Fitting an antibody to a carboxymuconolactone decarboxylase-like protein

How do you bind a surface where oily side chains, aromatic rings, amides and charges lie side by side? Covering the nonpolar groups is generally favorable, but any polar group buried with them loses its water and needs a new partner. That is the problem posed by this mostly helical site on a carboxymuconolactone decarboxylase-like domain-containing protein from Bacillales.

Here is the target: MNQCLQAIRDYKESVGVFQQMSPEFTQAYNEFTGVSFAEGSLSQKEKQLIALGVSLASQDEYCILYHTMEALHKGATEQEIYEALQVTAALRGGAAFSQLSLVRRALAVFKDQMQ

And here is the starting antibody Fv: VH: EVQLVESGGGLVQPGGSLRLSCAASGFTLSDFEMNWVRQAPGKGLEWVGEIGDYSGKVTTHYAESVKGRFTISRDDSKNSLYLQMNSLKTEDTAVYYCARILDDWHYLAYPIENIDPWGQGTTVTVSS VL: DIVMTQTPLSLSVTPGQPASISCKSSQSLVFPYGHIQLNWVLQKPGQSPQRLIYEASNRDSGVPDRFSGSGSGTDFTLKISRVEAEDVGVYYCMQDLYLITFGQGTKLEIK

Predicted complex (target, then binder):
């Protein structure tokens, strides 16, 4: 049982539940986030790395796992992932470093799936 | 290799009950959402229901056409999925498939090396 | 429930010619961050169904590049650039945004 995959599955279920309760809001949110992360002047990879930085600064465990894995899916290297953490640590200090275990957990999941 | 094998189909009278089994091999069944899908003779595919883990709790969902009559369960020690069918109707006559349908995360984050397995199906006939 | 509507329901194609199948959903299939919960499934004669396309446009492993999917929101298309004899069967669109539902199916035959 992989905690990263479980977290993503729990998120999908939550979106589904919210779709039932508030369909108009959820559909607007889904479309809004789709536009936000679409390829533009910044690549989708670069947008995911920005999102990872925001997630680390906010100490949002789910978003750290999610955006690390999305960045990897969009072609980010392990070094690029660590550089996003370095930028965040420059602004938020040890709070960003304390989240490294979550980043490394997502990296491990991605590496196992690539094998 | 990843495989799903259904069993337990047969002939049953309307109002009767039948229990279908699906044995999984090559993967841990409880790590995935598992689905039952059926196909009536000469008809298209119809989703029956799903079972999965959400926040450590086993959760099931059903199509309206079977809700209250069918129950999906899982035995993790046997890596097996079950469909208990009660109060059967003639319109429940179909080939029943179990299927692992990978969620969007598996498709987006990782190279897909395995085709999503569907079993070969088991036939349920409900007639008087 | 999300209703999936396919057109045409039957298609007869000369080998080597293109084929196109349309699928429309009763609501948007977009999931957060731009993921699209639309899949294409093929059931060949006498076989179990198999998935061809996920997230509207991504081919599963082993699926020939003559198959392509496109679309967003509520309108989706599966195209076969050059139909071959092995492509016969019934094609279903399938959504997995909220509880799985299938289109009616499109039967592809060789002329």
């Amino acid at each position: 049982m992989n905690q990263c995959l479980q977290a993503i599955r729990d998120y999908k279920e939550s979106v589904g539940v919210f779709q039932q309760m508030s369909p108009e809001f959820t559909q607007a949110y889904n479309e809004f986030t789709g536009v936000s992360f679409a390829e533009g002047s910044l690549s989708q990879k670069e947008k995911q790395l920005i999102a990872l930085g925001v997630s680390l600064a906010s100490q949002d465990e789910y978003c750290i796992l999610y955006h690390t894995m999305e960045a990897l899916h969009k072609g980010a290297t392990e070094q690029e992932i660590y550089e996003a953490l370095q930028v965040t640590a420059a602004l938020r200090g040890g709070a960003a470093f304390s989240q490294l275990s979550l980043v490394r957990r997502a990296l491990a999941v991605f590496k196992d799936q690539m094998q | 290799e990843v495989q799903l094998v259904e069993s337990g189909g047969g002939l049953v009278q309307p109002g009767g009950s039948l229990r279908l089994s699906c044995a999984a091999s090559g993967f841990t069944l409880s790590d995935f959402e598992m689905n039952w899908v059926r196909q009536a003779p000469g008809k298209g595919l119809e989703w029956v229901g799903e079972i999965g883990d959400y926040s450590g709790k086993v959760t099931t969902h059903y199509a309206e056409s079977v809700k209250g009559r069918f129950t999906i369960s899982r035995d993790d020690s046997k890596n097996s999925l079950y469909l208990q069918m009660n109060s059967l109707k003639t319109e429940d006559t179909a080939v029943y498939y179990c299927a692992r349908i990978l969620d969007d995360w598996h498709y987006l984050a990782y190279p897909i090396e395995n085709i999503d397995p569907w079993g070969q199906g088991t036939t349920v006939t409900v007639s008087s | 429930d999300i209703v999936m509507t396919q057109t045409p329901l039957s298609l007869s194609v000369t080998p080597g010619q293109p084929a196109s199948i349309s699928c429309k959903s009763s609501q948007s299939l977009v999931f957060p961050y731009g993921h699209i919960q639309l899949n294409w499934v093929l059931q060949k004669p006498g076989q179990s169904p198999q998935r061809l396309i996920y997230e509207a446009s991504n081919r599963d492993s082993g699926v020939p590049d003559r198959f392509s999917g496109s679309g967003s929101g509520t309108d989706f298309t599966l195209k076969i650039s050059r139909v071959e004899a092995e492509d016969v069967g019934v094609y279903y669109c399938m959504q997995d945004l909220y509880l799985i539902t299938f289109g009616q199916g499109t039967k592809l035959e060789i002329k």

Numbering runs sequentially along each chain. All the structures and binding outcomes here are computed, not measured.

We begin with W to L at heavy-chain position 105, in CDR-H3. Given this substitution, predicted binding rises. The tryptophan rests against target I8, Y66, M69 and E70, whereas the leucine only grazes I8. Lost contacts hardly explain a gain, though perhaps a smaller side chain lets the loop settle more comfortably. We carry L105 forward.

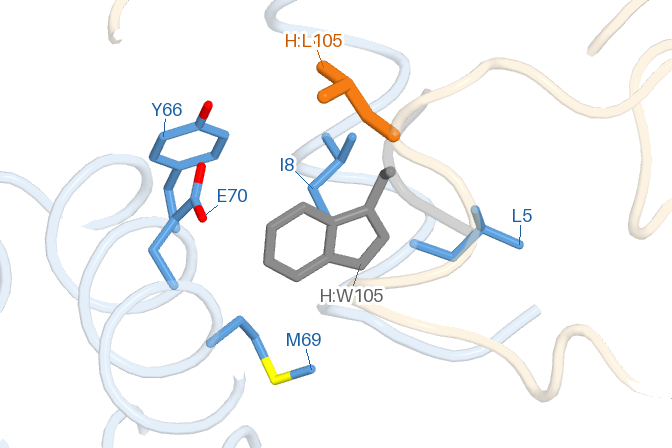
W to L at heavy-chain position 105, with the old side chain gray, the new one orange, and target L5, I8, Y66, M69 and E70 blue. These views use one predicted model apiece and draw its polar contacts as dashes; only those that persist from model to model count as bonds in the text.

The next candidate combines Y to N at heavy-chain position 110, in CDR-H3, with F to V at light-chain position 31, in CDR-L1. The predicted effect on binding is strongly negative. In the best design so far, heavy-chain Y110 makes a backbone hydrogen bond to target Q113, and light-chain F31 lies against target Y11, K12 and V15. The variant cannot be placed reliably on the target, and either substitution could be responsible. We keep neither.

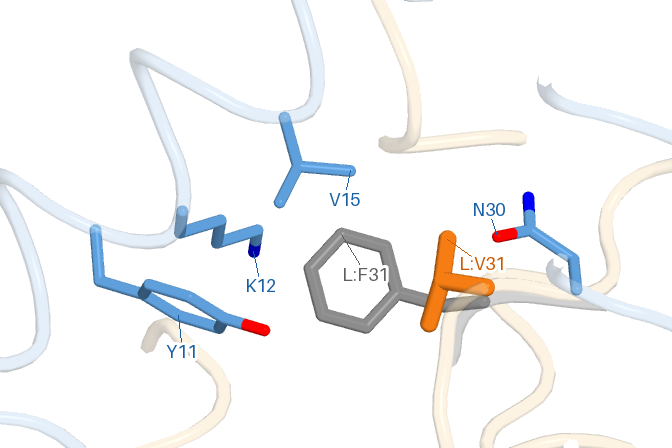
F to V at light-chain position 31, beside target Y11, K12, V15 and N30.

Now take H to G at heavy-chain position 106. This change is computed to be neutral for binding. The histidine touches target L5, while glycine has no lasting contact, and heavy-chain L108 picks up target Y66. The histidine's contact looks dispensable, but with nothing gained, H106 stays.

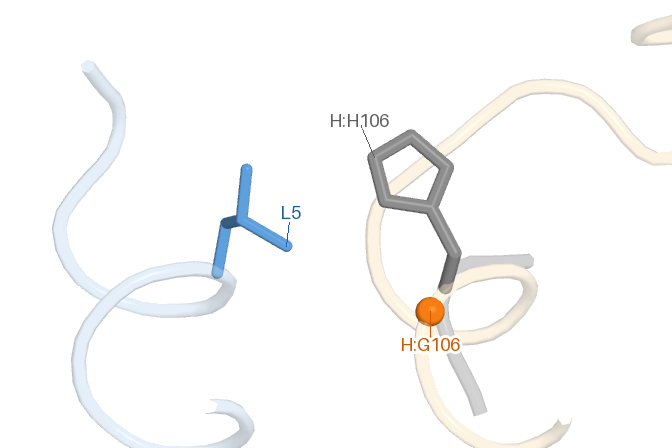
H to G at heavy-chain position 106, beside target L5.

Consider Y to Q at heavy-chain position 110 together with F to K at light-chain position 31. From the prediction, it seems this variant binds far less strongly than the best design so far. With no dependable placement, we cannot tell what replaces the heavy-chain bond to target Q113 or the light-chain ring's packing. Putting lysine near target K12 could be costly, but the pair cannot establish that. Both are dropped.

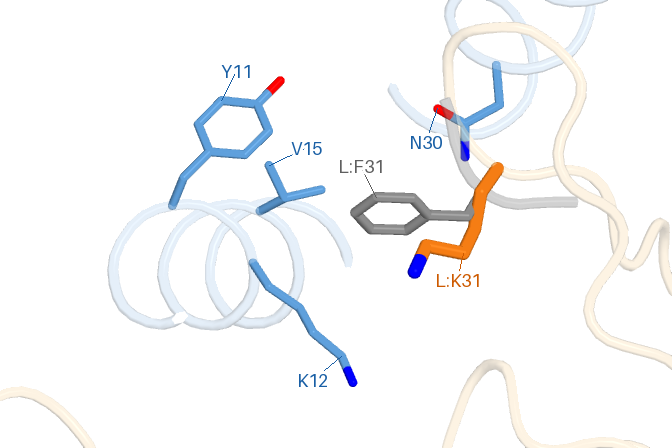
F to K at light-chain position 31, with target Y11, K12, V15 and N30.

Next comes Y to T at heavy-chain position 107. Between this variant and the best design so far, neither is the better predicted binder. The tyrosine leans on target H73 and makes backbone hydrogen bonds to H73 and Q113; threonine holds none of these. Elsewhere, the salt bridge from heavy-chain D103 to target K12 goes, while heavy-chain L105 and A109 reach target Y66 and F110, respectively. Such rearrangements may offset the losses. We retain Y107.

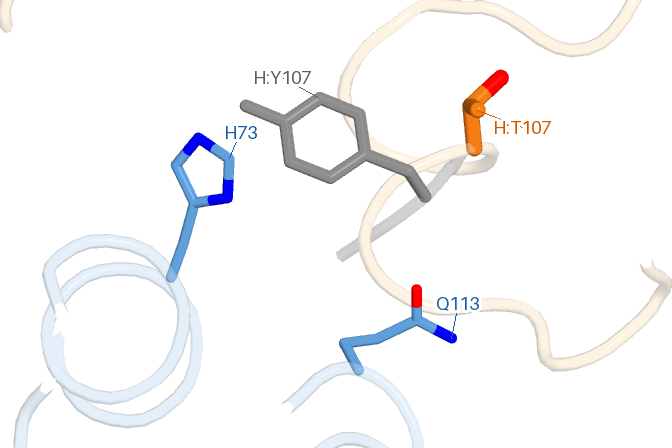
Y to T at heavy-chain position 107, near target H73 and Q113.

With A to V at heavy-chain position 109 and P to L at light-chain position 32, the antibody likely ranks alongside the best design so far in predicted binding. Valine keeps alanine's contact with target L5 but loses C4 and the backbone hydrogen bond to N2. Leucine, like proline, touches target Y11, Y29 and N30, though it misses V15. Both exchange one nonpolar group for another, which may be why little changes. Neither is adopted.

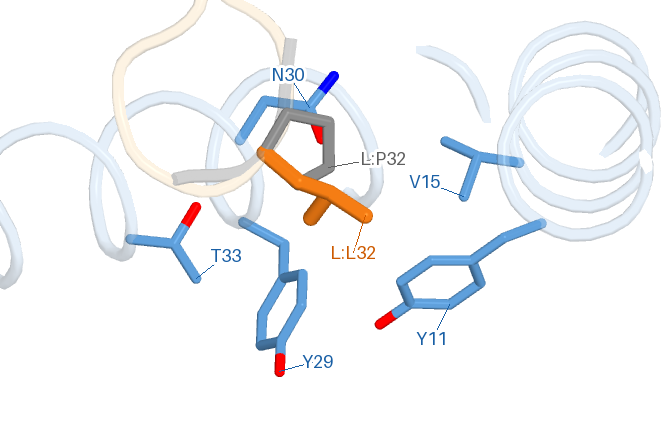
P to L at light-chain position 32, among target Y11, V15, Y29 and N30.

Now pair D to Y at heavy-chain position 53, in CDR-H2, with F to T at light-chain position 31. Predicted binding drops sharply. The aspartate has a backbone hydrogen bond to target R9, and the phenylalanine covers target Y11, K12 and V15; the variant's contacts are too uncertain to describe. We discard it. Three large setbacks now share the loss of light-chain F31, which casts suspicion on removing that ring, although none isolates it.

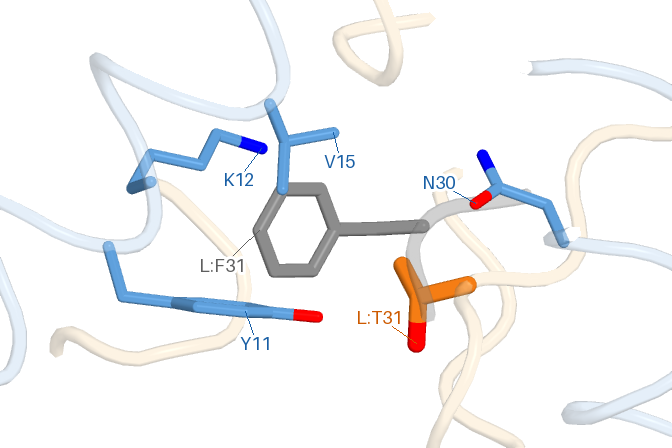
F to T at light-chain position 31, near target Y11, K12, V15 and N30.

What about A to V at heavy-chain position 109 alone? The computed effect on binding is neutral. Valine still touches target C4 and L5, but the backbone hydrogen bond to N2 disappears, as does a bond from heavy-chain S55 to target D10. The extra bulk appears to buy nothing, so alanine stays.

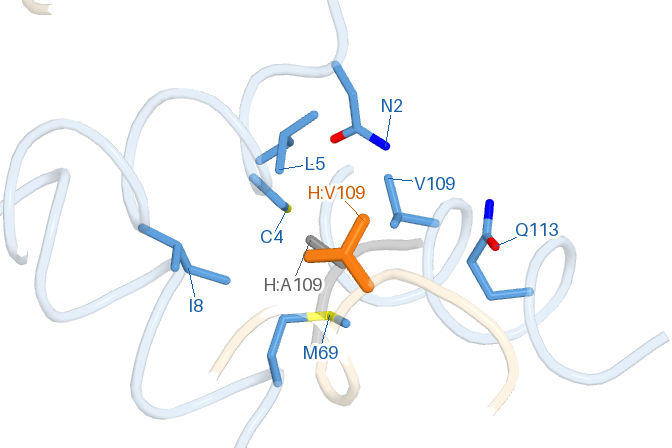
A to V at heavy-chain position 109, with target residues including N2, C4 and L5.

Over in CDR-L3, we have Y to S at light-chain position 98. This change is predicted to be neutral for binding. Tyrosine meets target Q19, whereas serine finds no stable partner. Light-chain S28 also loses its hydrogen bond to target E31, while heavy-chain L108 gains target Y66. This ring seems to contribute little, but Y98 remains.

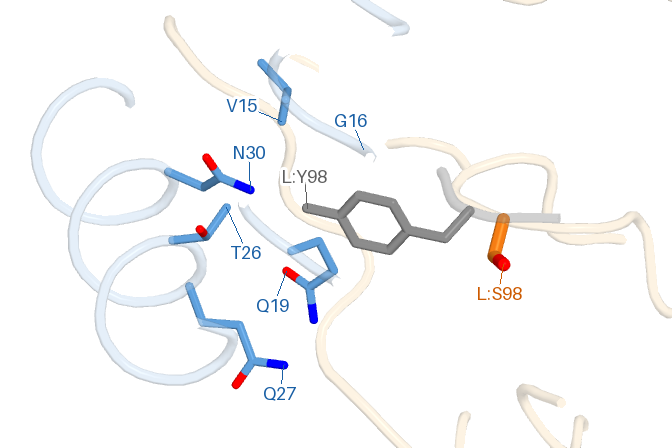
Y to S at light-chain position 98, with target residues including G16 and Q19.

Then there is P to N at light-chain position 32. It seems, as modelled, that this variant binds more strongly than the best design so far. Proline simply sits against target Y11, V15, Y29 and N30. Asparagine still touches both tyrosines and adds hydrogen bonds to Y11 and N30, including a backbone bond to N30. Its amide plausibly satisfies polar groups that proline and leucine can only cover. Heavy-chain L108 also gains contacts with target Y66 and Q113. We carry N32 forward.

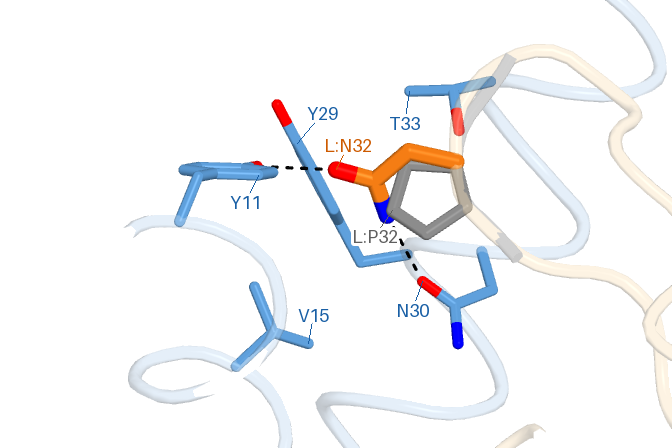
P to N at light-chain position 32, among target Y11, V15, Y29 and N30.

The next candidate joins D to N at heavy-chain position 53 with Q to Y at light-chain position 27. Of this variant and the best design so far, the better predicted binder is the variant. The heavy-chain residue's backbone hydrogen bond moves from target R9 to Q6. On the light chain, glutamine touches only target Q27, while tyrosine spreads across Q19, P23 and Q27 and hydrogen-bonds to the backbone of the latter two. That broader footprint is a tempting explanation, but the credit belongs to the pair. Both are kept.

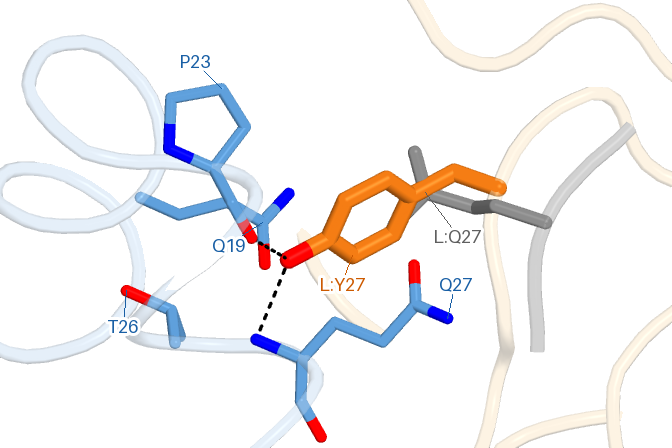
Q to Y at light-chain position 27, beside target Q19, P23, T26 and Q27.

With Y to K at light-chain position 33, the antibody likely ranks below the best design so far in predicted binding. Lysine preserves the contacts with target T33, F37, Y66 and H67, and even adds a hydrogen bond to H67. But a flexible, charged chain probably suits these aromatic surroundings less well than a ring. Nearby hydrogen bonding shifts too, with light-chain V30 losing its backbone bond to target N30. Y33 stays.

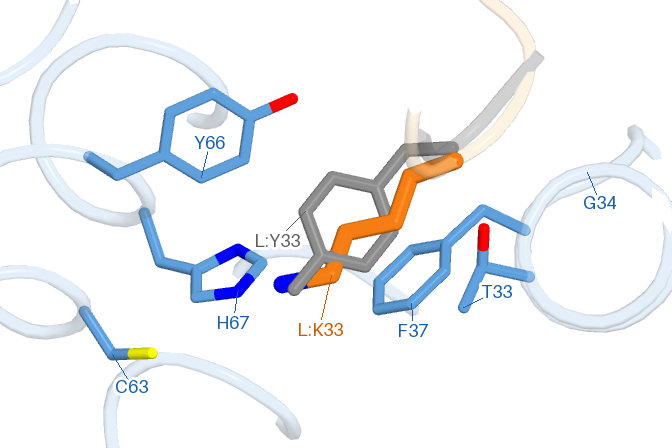
Y to K at light-chain position 33, among target T33, F37, Y66 and H67.

Now combine Y to Q at light-chain position 27 with N to L at light-chain position 32. This change is predicted to hurt binding badly. Glutamine hydrogen-bonds to target Q19 and Q27 but gives up the tyrosine's broad packing. Leucine touches target Y11, V15, Y29 and N30 but forfeits asparagine's hydrogen bonds. Either loss may matter, and we keep neither substitution.

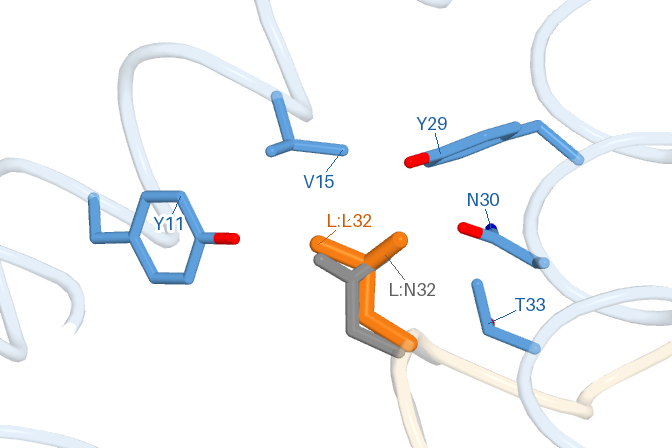
N to L at light-chain position 32, with target Y11, V15, Y29 and N30.

Take F to Y at light-chain position 31. Given this substitution, predicted binding stays level. Tyrosine keeps the contacts with target K12 and V15, though it loses Y11. That fits the idea that a ring matters here, while the hydroxyl offers no evident advantage. F31 remains.

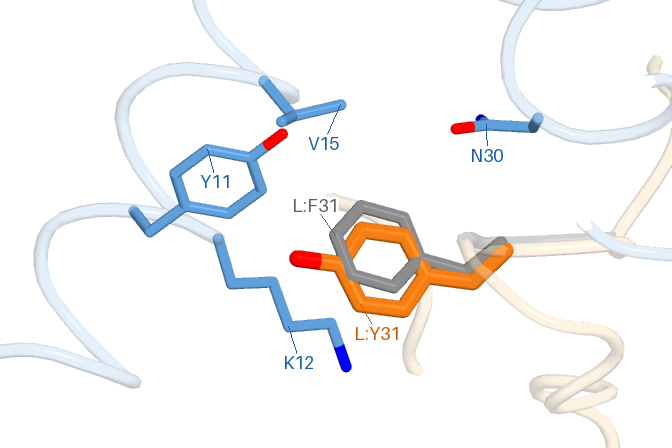
F to Y at light-chain position 31, beside target Y11, K12, V15 and N30.

The best design overall therefore carries heavy-chain N53 and L105 with light-chain Y27 and N32. It is predicted to bind far better than the start, with moderate confidence in the modelled interface.

Here is its sequence: VH: EVQLVESGGGLVQPGGSLRLSCAASGFTLSDFEMNWVRQAPGKGLEWVGEIGNYSGKVTTHYAESVKGRFTISRDDSKNSLYLQMNSLKTEDTAVYYCARILDDLHYLAYPIENIDPWGQGTTVTVSS VL: DIVMTQTPLSLSVTPGQPASISCKSSYSLVFNYGHIQLNWVLQKPGQSPQRLIYEASNRDSGVPDRFSGSGSGTDFTLKISRVEAEDVGVYYCMQDLYLITFGQGTKLEIK

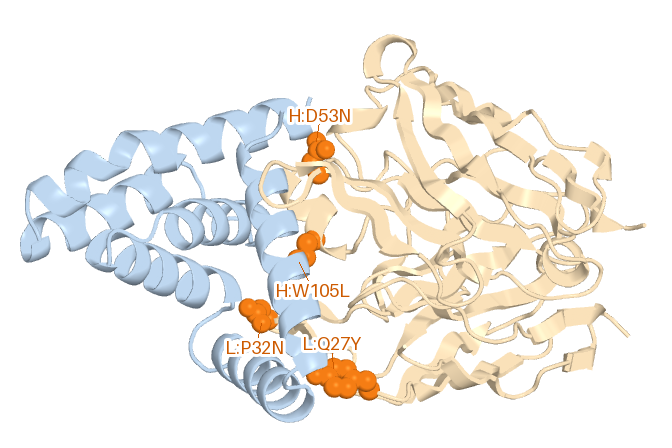
The whole final complex, with the target pale blue, the antibody pale orange, and side chains that differ from the start as orange spheres.

So what does this target want? The predictions favor an interface anchored by light-chain CDR-L1: an aromatic ring at position 31 against target K12 and V15, an amide at 32 bonding to target Y11 and N30, and tyrosine at 33 among target F37, Y66 and H67. They also favor light-chain Y27 and heavy-chain N53, taken together.

Heavy-chain CDR-H3 covers the region around target L5, I8 and H73. There the predictions prefer leucine to tryptophan at position 105, while tolerating the substitutions tried at 106, 107 and 109, as they do at light-chain 98. On the light chain, they argue against lysine at 33 and, less directly, against losing the ring at 31 or settling for a purely nonpolar side chain at 32.